Researcher: The target is the flagellar protein FliT from Xanthomonadaceae: MSDAGQPALEAQLSALGSAVEAGELAEAAERMAEYDASLRRYIERTAPDTPVDGLRALLRMQNEVLLQMRGKQQAIGEALRQAYRQGNASRAYTSAETTP

The starting nanobody is: QVQLVESGGGLVQAGGSLRLSCAASGLIDSIKVMAWFRRAPGKEREFVAAIEWSGGSTYYADSVKGRFTISRDHAKNTVSLQMNSLRPEDTAVYYCAATNILLGRLIRNPQLYLYWGQGTRVTVSA

This is the structural model for those sequences.
Amino acid sequence: MSDAGQPALEAQLSALGSAVEAGELAEAAERMAEYDASLRRYIERTAPDTPVDGLRALLRMQNEVLLQMRGKQQAIGEALRQAYRQGNASRAYTSAETTP
Amino acid sequence: QVQLVESGGGLVQAGGSLRLSCAASGLIDSIKVMAWFRRAPGKEREFVAAIEWSGGSTYYADSVKGRFTISRDHAKNTVSLQMNSLRPEDTAVYYCAATNILLGRLIRNPQLYLYWGQGTRVTVSA
């Protein structure tokens, strides 16, 4: 029961997608690694008889999640750069109040 | 979202050598396997060689073992195919392909490759 079939792999991708939507990119990275390992084991267990159409469907789902993750990474990077600029401007005006 | 561009094709005499190259761009962090397939006139697409991107494991069709060598360059995001001892039977359009999963024994199945280049023609004259 520890060996994932296609429904379990789809559930892992769904959980990964939810983490990406929430912007939880550290969790998403962990779930992606778990999915990769589960998928590799599934192929090792089922090859050469692995259902090709099912595997292609998983590849499409994975690709969609990866595209979403790239978009979130870009958005977070932009937000961090904006916050850094605001912090630098704030420090420039109030630096005399910091430690010796 | 991955683009593959082949180069290095051309006309060569039997017994000669060519080196094909394939440059990957776009969402390349997801690529797990890169491969070469070929299609001769009037024939089905056939597997030539593949390499696992991270681990470097290589796979070859029996017809090219000992003559062709696949290699990768992580810095340039390229895969290459060194083709030695070429025969007229190697005449084909060669396609670069890539996929996002480790395929193991399924590596020869073109239906599992998501991204394809436009192809580069290799002609081997007698």

How does it sit?

Modeller: Mostly against helices, through CDR3. Numbering sequentially along each chain, binder Ile101, Leu106, Leu112 and Leu114 cover a largely hydrophobic surface that includes target Leu39, Ile43, Val52, Leu55 and Leu59. In CDR1, Asp29 and Lys32 form salt bridges with target Arg70 and Asp36, respectively. All structures and outcomes here are computed, not measured.

Researcher: Would I regret ordering Leu106Phe?

Modeller: Probably; predicted binding gets worse. Leucine nestles among target Ile43, Ala47, Pro48 and Thr50. Phenylalanine cannot be placed reliably, so its contacts offer no explanation.

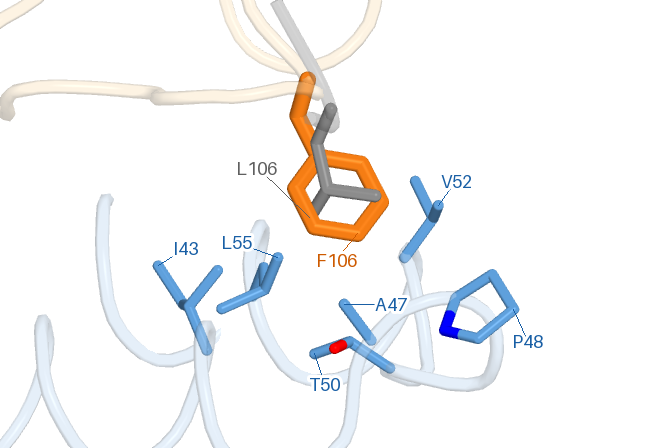
Leu106Phe, old side chain gray and new orange, with target residues including Ile43 and Pro48 in blue. The close-ups each come from a single predicted structure, whose polar contacts are dashed; a bond that most other predictions lack is treated as absent in the text.

Researcher: Does Ile101Leu make a better or a worse binder?

Modeller: A worse one, as modelled. Isoleucine touches target Leu39, Leu55 and Leu59, while leucine's position is uncertain. The two are equal in size, so shape may matter.

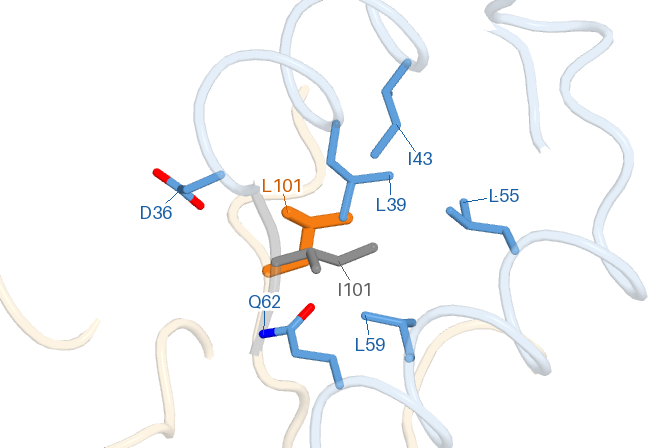
Ile101Leu beside target Leu39, Leu55 and Leu59.

Researcher: True or false: Leu114Trp strengthens binding.

Modeller: True, predicted binding improves, and this becomes the template, the best design so far and the basis for further mutants. Tryptophan keeps leucine's contact with target Leu59 and also reaches Arg60. Its broad ring may bury enough surface to outweigh two losses: binder Asp29's salt bridge and binder Tyr115's hydrogen bond to target Asn63.

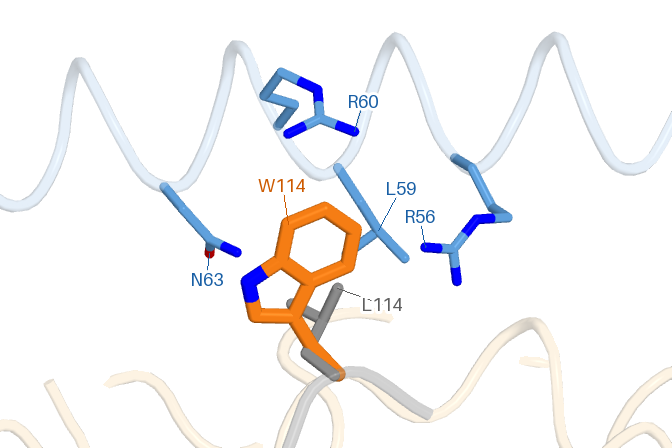
Leu114Trp with target Arg56, Leu59 and Arg60.

Researcher: Is Asn100His a mutation I'd regret?

Modeller: Not really; expected binding is about the same, and the template keeps asparagine. Histidine trades hydrogen bonds with target Gln62 and Asn63 for one to Leu59's backbone, plus packing against Leu59, Gln62 and Leu66. Binder Tyr115 regains its hydrogen bond, and the changes seem to cancel.

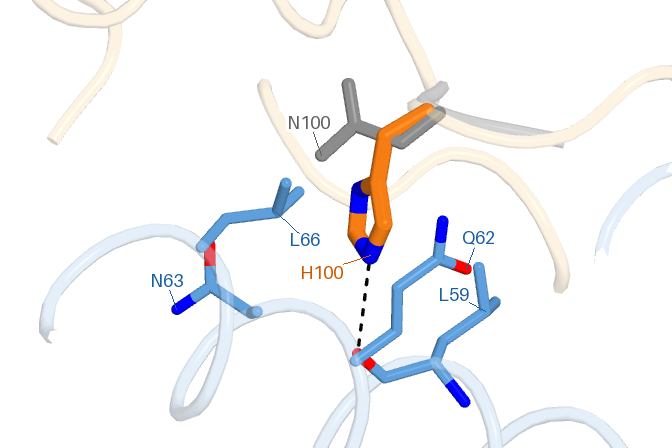
Asn100His among target Leu59, Gln62, Asn63 and Leu66.

Researcher: Is the binder better or worse with Tyr115Phe?

Modeller: Better in the prediction, so it joins the template. Either ring only grazes target Asn63, but binder Trp114 now also rests against target Arg56. Removing the hydroxyl may help that neighbour settle.

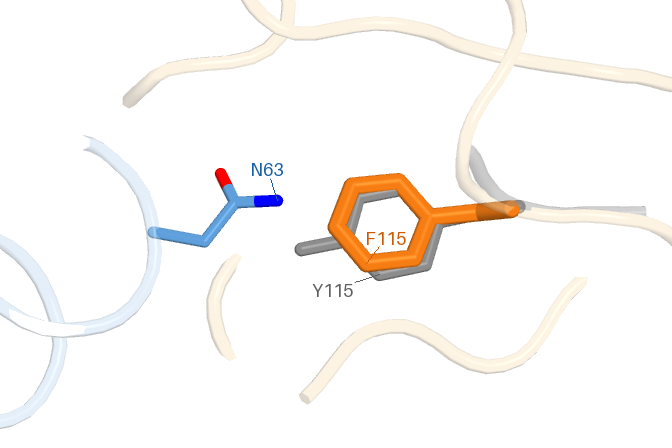
Tyr115Phe near target Asn63.

Researcher: True or false: Leu106Phe strengthens binding on this template.

Modeller: False; computed binding is far weaker. Phenylalanine meets the same target residues as leucine, but hydrogen bonds from binder Asn100 to target Gln62 and binder Arg105 to target Ala47 disappear. The larger ring may displace the loop.

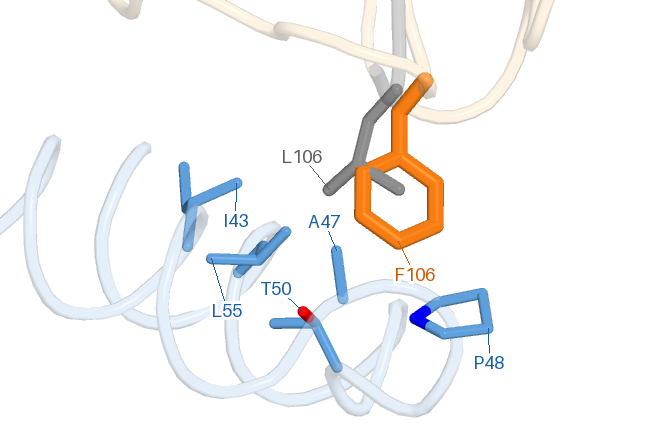
Leu106Phe with target Ile43, Ala47, Pro48 and Thr50.

Researcher: Would I be sorry to order Asn109Tyr?

Modeller: Probably; predicted binding falls sharply. Tyrosine presses against target Val52, which asparagine only brushes, while binder Ser30 loses target Leu66. Extra bulk here may tilt the nanobody.

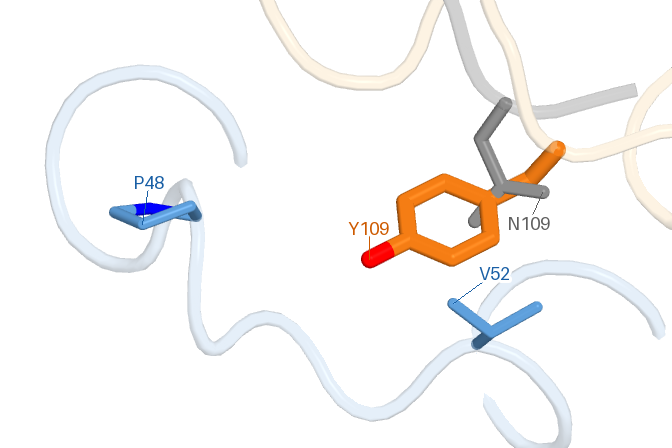
Asn109Tyr beside target Pro48 and Val52.

Researcher: Does going back with Trp114Leu give a better or a worse binder?

Modeller: A far worse one, by prediction. Leucine retains target Leu59 but gives up Arg56 and Arg60, and binder Asn100 loses its hydrogen bond to target Asn63. This supports the idea that a wide ring suits the long arginine side chains.

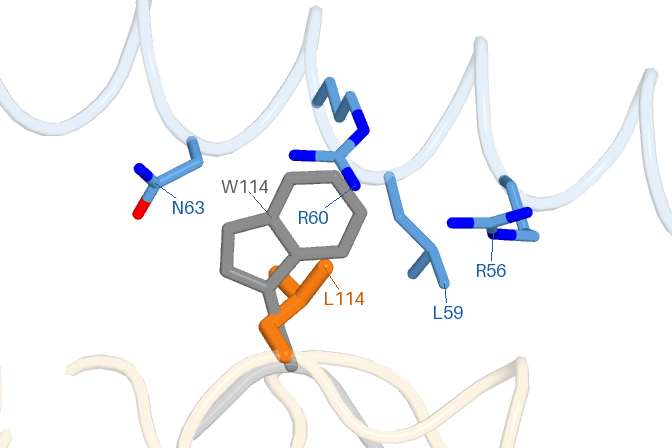
Trp114Leu with target Arg56, Leu59 and Arg60.

Researcher: True or false: Thr99Met tightens binding.

Modeller: False; modelled binding is much weaker. Threonine hardly reaches target Leu59, and methionine has no dependable placement, so the contacts leave this unexplained.

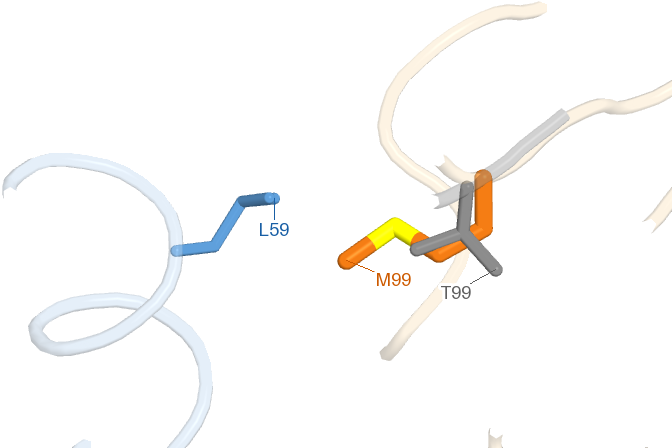
Thr99Met near target Leu59.

Researcher: Would I regret Phe115Leu?

Modeller: Probably; binding is predicted to be far worse. The faint touch on target Asn63 goes, and binder Trp114 leaves target Arg56 and Leu59 while picking up Asn63. Phenylalanine may therefore act as a brace for the tryptophan.

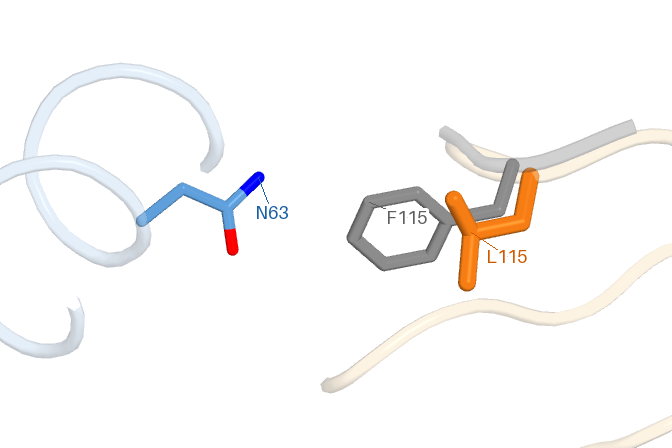
Phe115Leu near target Asn63.

Researcher: Better or worse with Leu106Thr?

Modeller: Much worse, as computed. Threonine's pose is uncertain, but a smaller, more polar side chain plausibly cannot fill leucine's place between target Ile43 and the neighbouring loop.

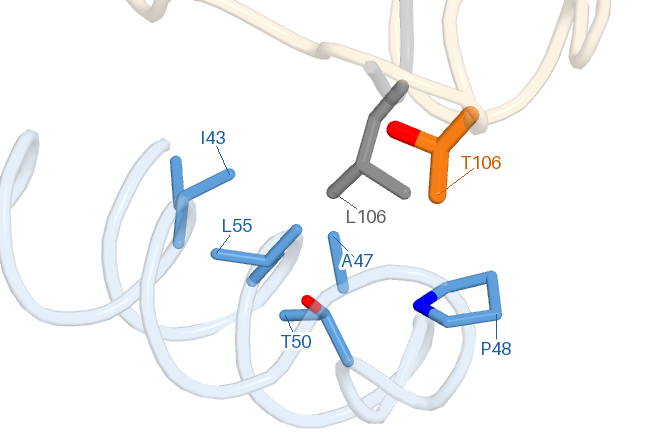
Leu106Thr among target Ile43, Ala47, Pro48 and Thr50.

Researcher: True or false: Trp114Glu improves binding.

Modeller: False; predicted binding weakens. Glutamate keeps target Leu59 and hydrogen-bonds to Asn63, but loses the packing against Arg56 and Arg60 and forms no salt bridge with either. Opposite charge apparently cannot replace the ring's surface.

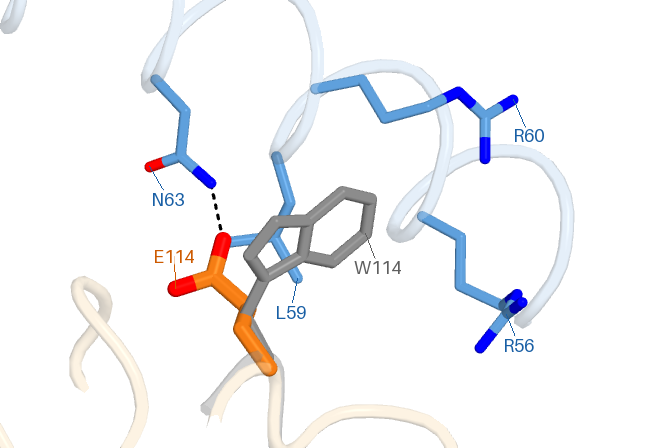
Trp114Glu with target Arg56, Leu59, Arg60 and Asn63.

Researcher: Is Leu112Val an order I'd regret?

Modeller: Probably; expected binding drops steeply. Leucine spans target Val52 and Leu55, whereas valine reaches only Leu55. It seems too short for this hydrophobic patch, despite contacts gained elsewhere.

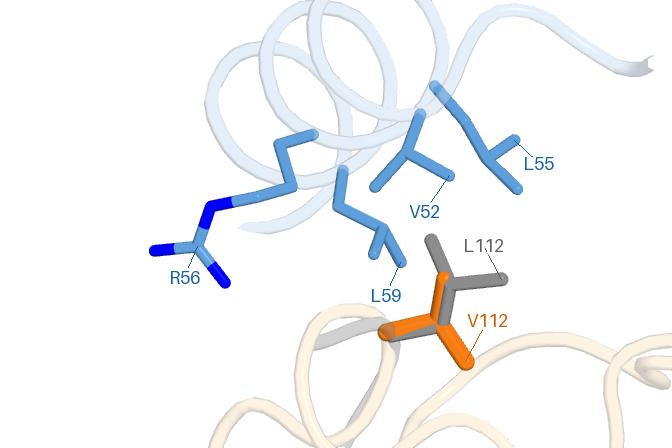
Leu112Val beside target Val52 and Leu55.

Researcher: Does Arg105Val leave the binder better or worse?

Modeller: Worse, in the prediction. Arginine lies against target Ala47 and hydrogen-bonds to its backbone. Valine only skims Ala47 and Pro48, and its side chain cannot donate that bond, which may explain the loss.

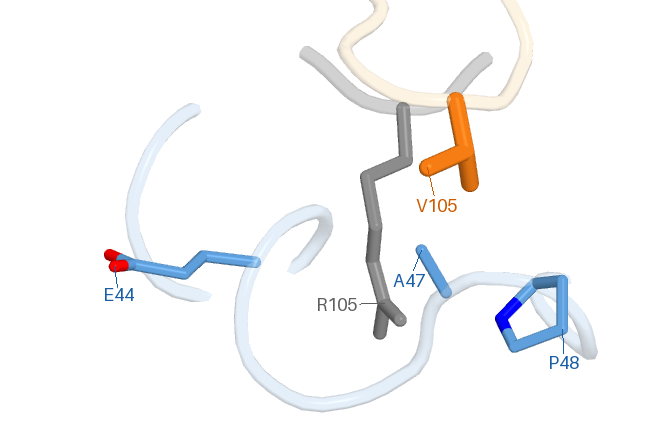
Arg105Val near target Glu44, Ala47 and Pro48.

Researcher: True or false: Leu102Trp strengthens binding.

Modeller: True, modelled binding improves, and the template takes it on. Leucine scarcely meets target Arg40 and Ile43, while tryptophan lies against both and Glu44. The ring probably covers the isoleucine and the nonpolar stems of the charged residues.

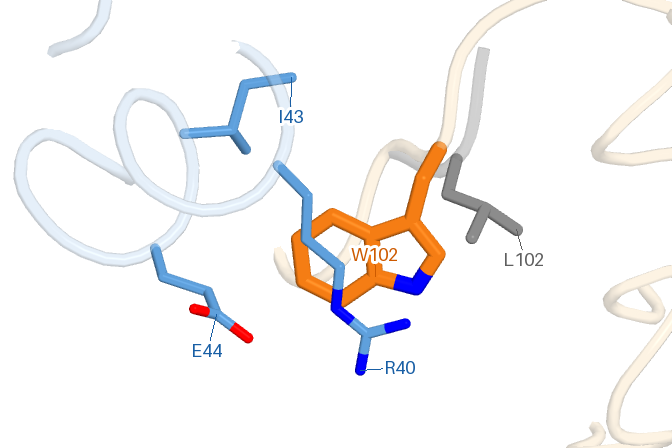
Leu102Trp with target Arg40, Ile43 and Glu44.

Researcher: Would I regret ordering Leu103Val?

Modeller: Probably; computed binding gets worse. Both side chains make only glancing contact with target Ile43, but with valine, binder Leu106 loses its packing there. Leu103 may help position that neighbour.

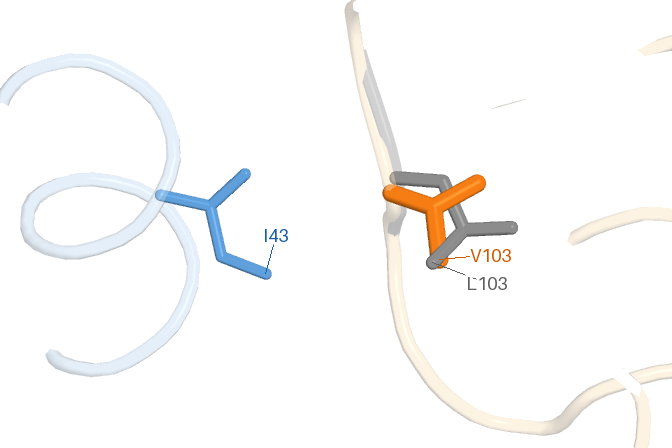
Leu103Val near target Ile43.

Researcher: Does Ile101Trp make a better or a worse binder?

Modeller: Far worse, as predicted. Tryptophan keeps target Leu39 and Leu59, adds Leu55 and Leu58, and hydrogen-bonds to Gln62. However, binder Leu112 loses target Val52 and binder Trp114 loses target Arg56, suggesting that the bulk pries other parts of CDR3 away.

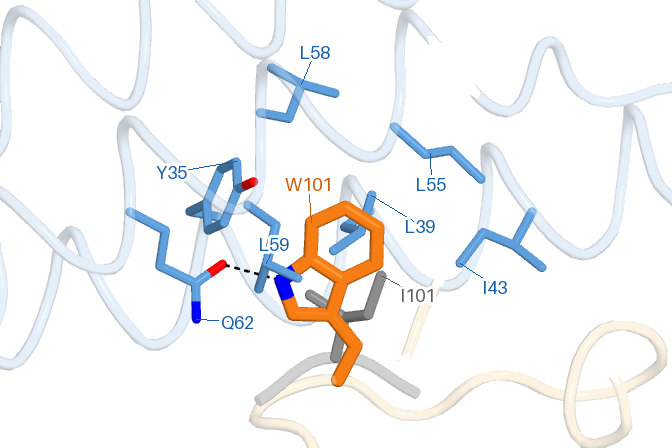
Ile101Trp among target Leu39, Leu55, Leu58, Leu59 and Gln62.

Researcher: True or false: Asn100His strengthens binding on the current template.

Modeller: False; predicted binding is essentially unchanged, so asparagine stays. Histidine again swaps the bonds to target Gln62 and Asn63 for a bond to Leu59's backbone and added packing. Binder Leu112 and Trp114 lose target Val52 and Arg56, respectively, perhaps offsetting any gain.

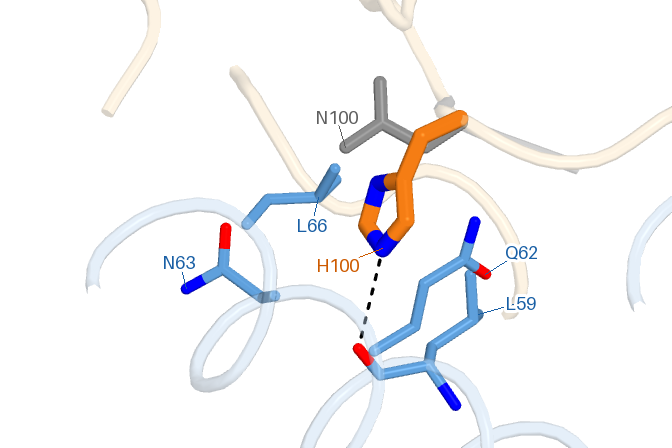
Asn100His with target Leu59, Gln62, Asn63 and Leu66.

Researcher: Which design is best overall?

Modeller: Leu102Trp/Leu114Trp/Tyr115Phe, which is predicted to bind far better than the start: QVQLVESGGGLVQAGGSLRLSCAASGLIDSIKVMAWFRRAPGKEREFVAAIEWSGGSTYYADSVKGRFTISRDHAKNTVSLQMNSLRPEDTAVYYCAATNIWLGRLIRNPQLYWFWGQGTRVTVSA

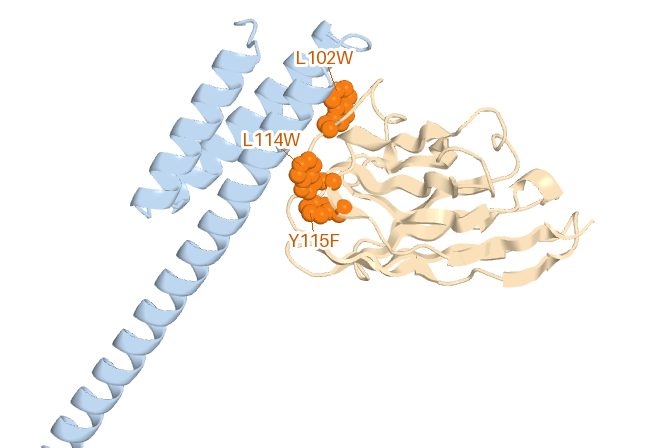
The final complex, target pale blue and binder pale orange, with Leu102Trp/Leu114Trp/Tyr115Phe as orange spheres.

Researcher: What does this target want from a binder?

Modeller: The predictions favor a largely hydrophobic CDR3, with broad rings where the target offers long charged side chains beside nonpolar ones: binder Trp102 against target Arg40, Ile43 and Glu44, and binder Trp114 against target Arg56, Leu59 and Arg60. On the hydrophobic surface they favor closely fitted aliphatic side chains, namely binder Ile101, Leu106 and Leu112.

Elsewhere in the binder, Leu103 and Phe115 seem to support their neighbours, arginine is preferred to valine at 105, and position 100 accepts asparagine or histidine. Lys32 keeps its salt bridge to target Asp36.

The predictions argue against the bulkier replacements at binder positions 99, 101, 106 and 109, the smaller ones at 103, 106, 112 and 114, and leucine at 101 or 115. Extra contacts at one position can come at the expense of others, so judge each mutation across the whole interface.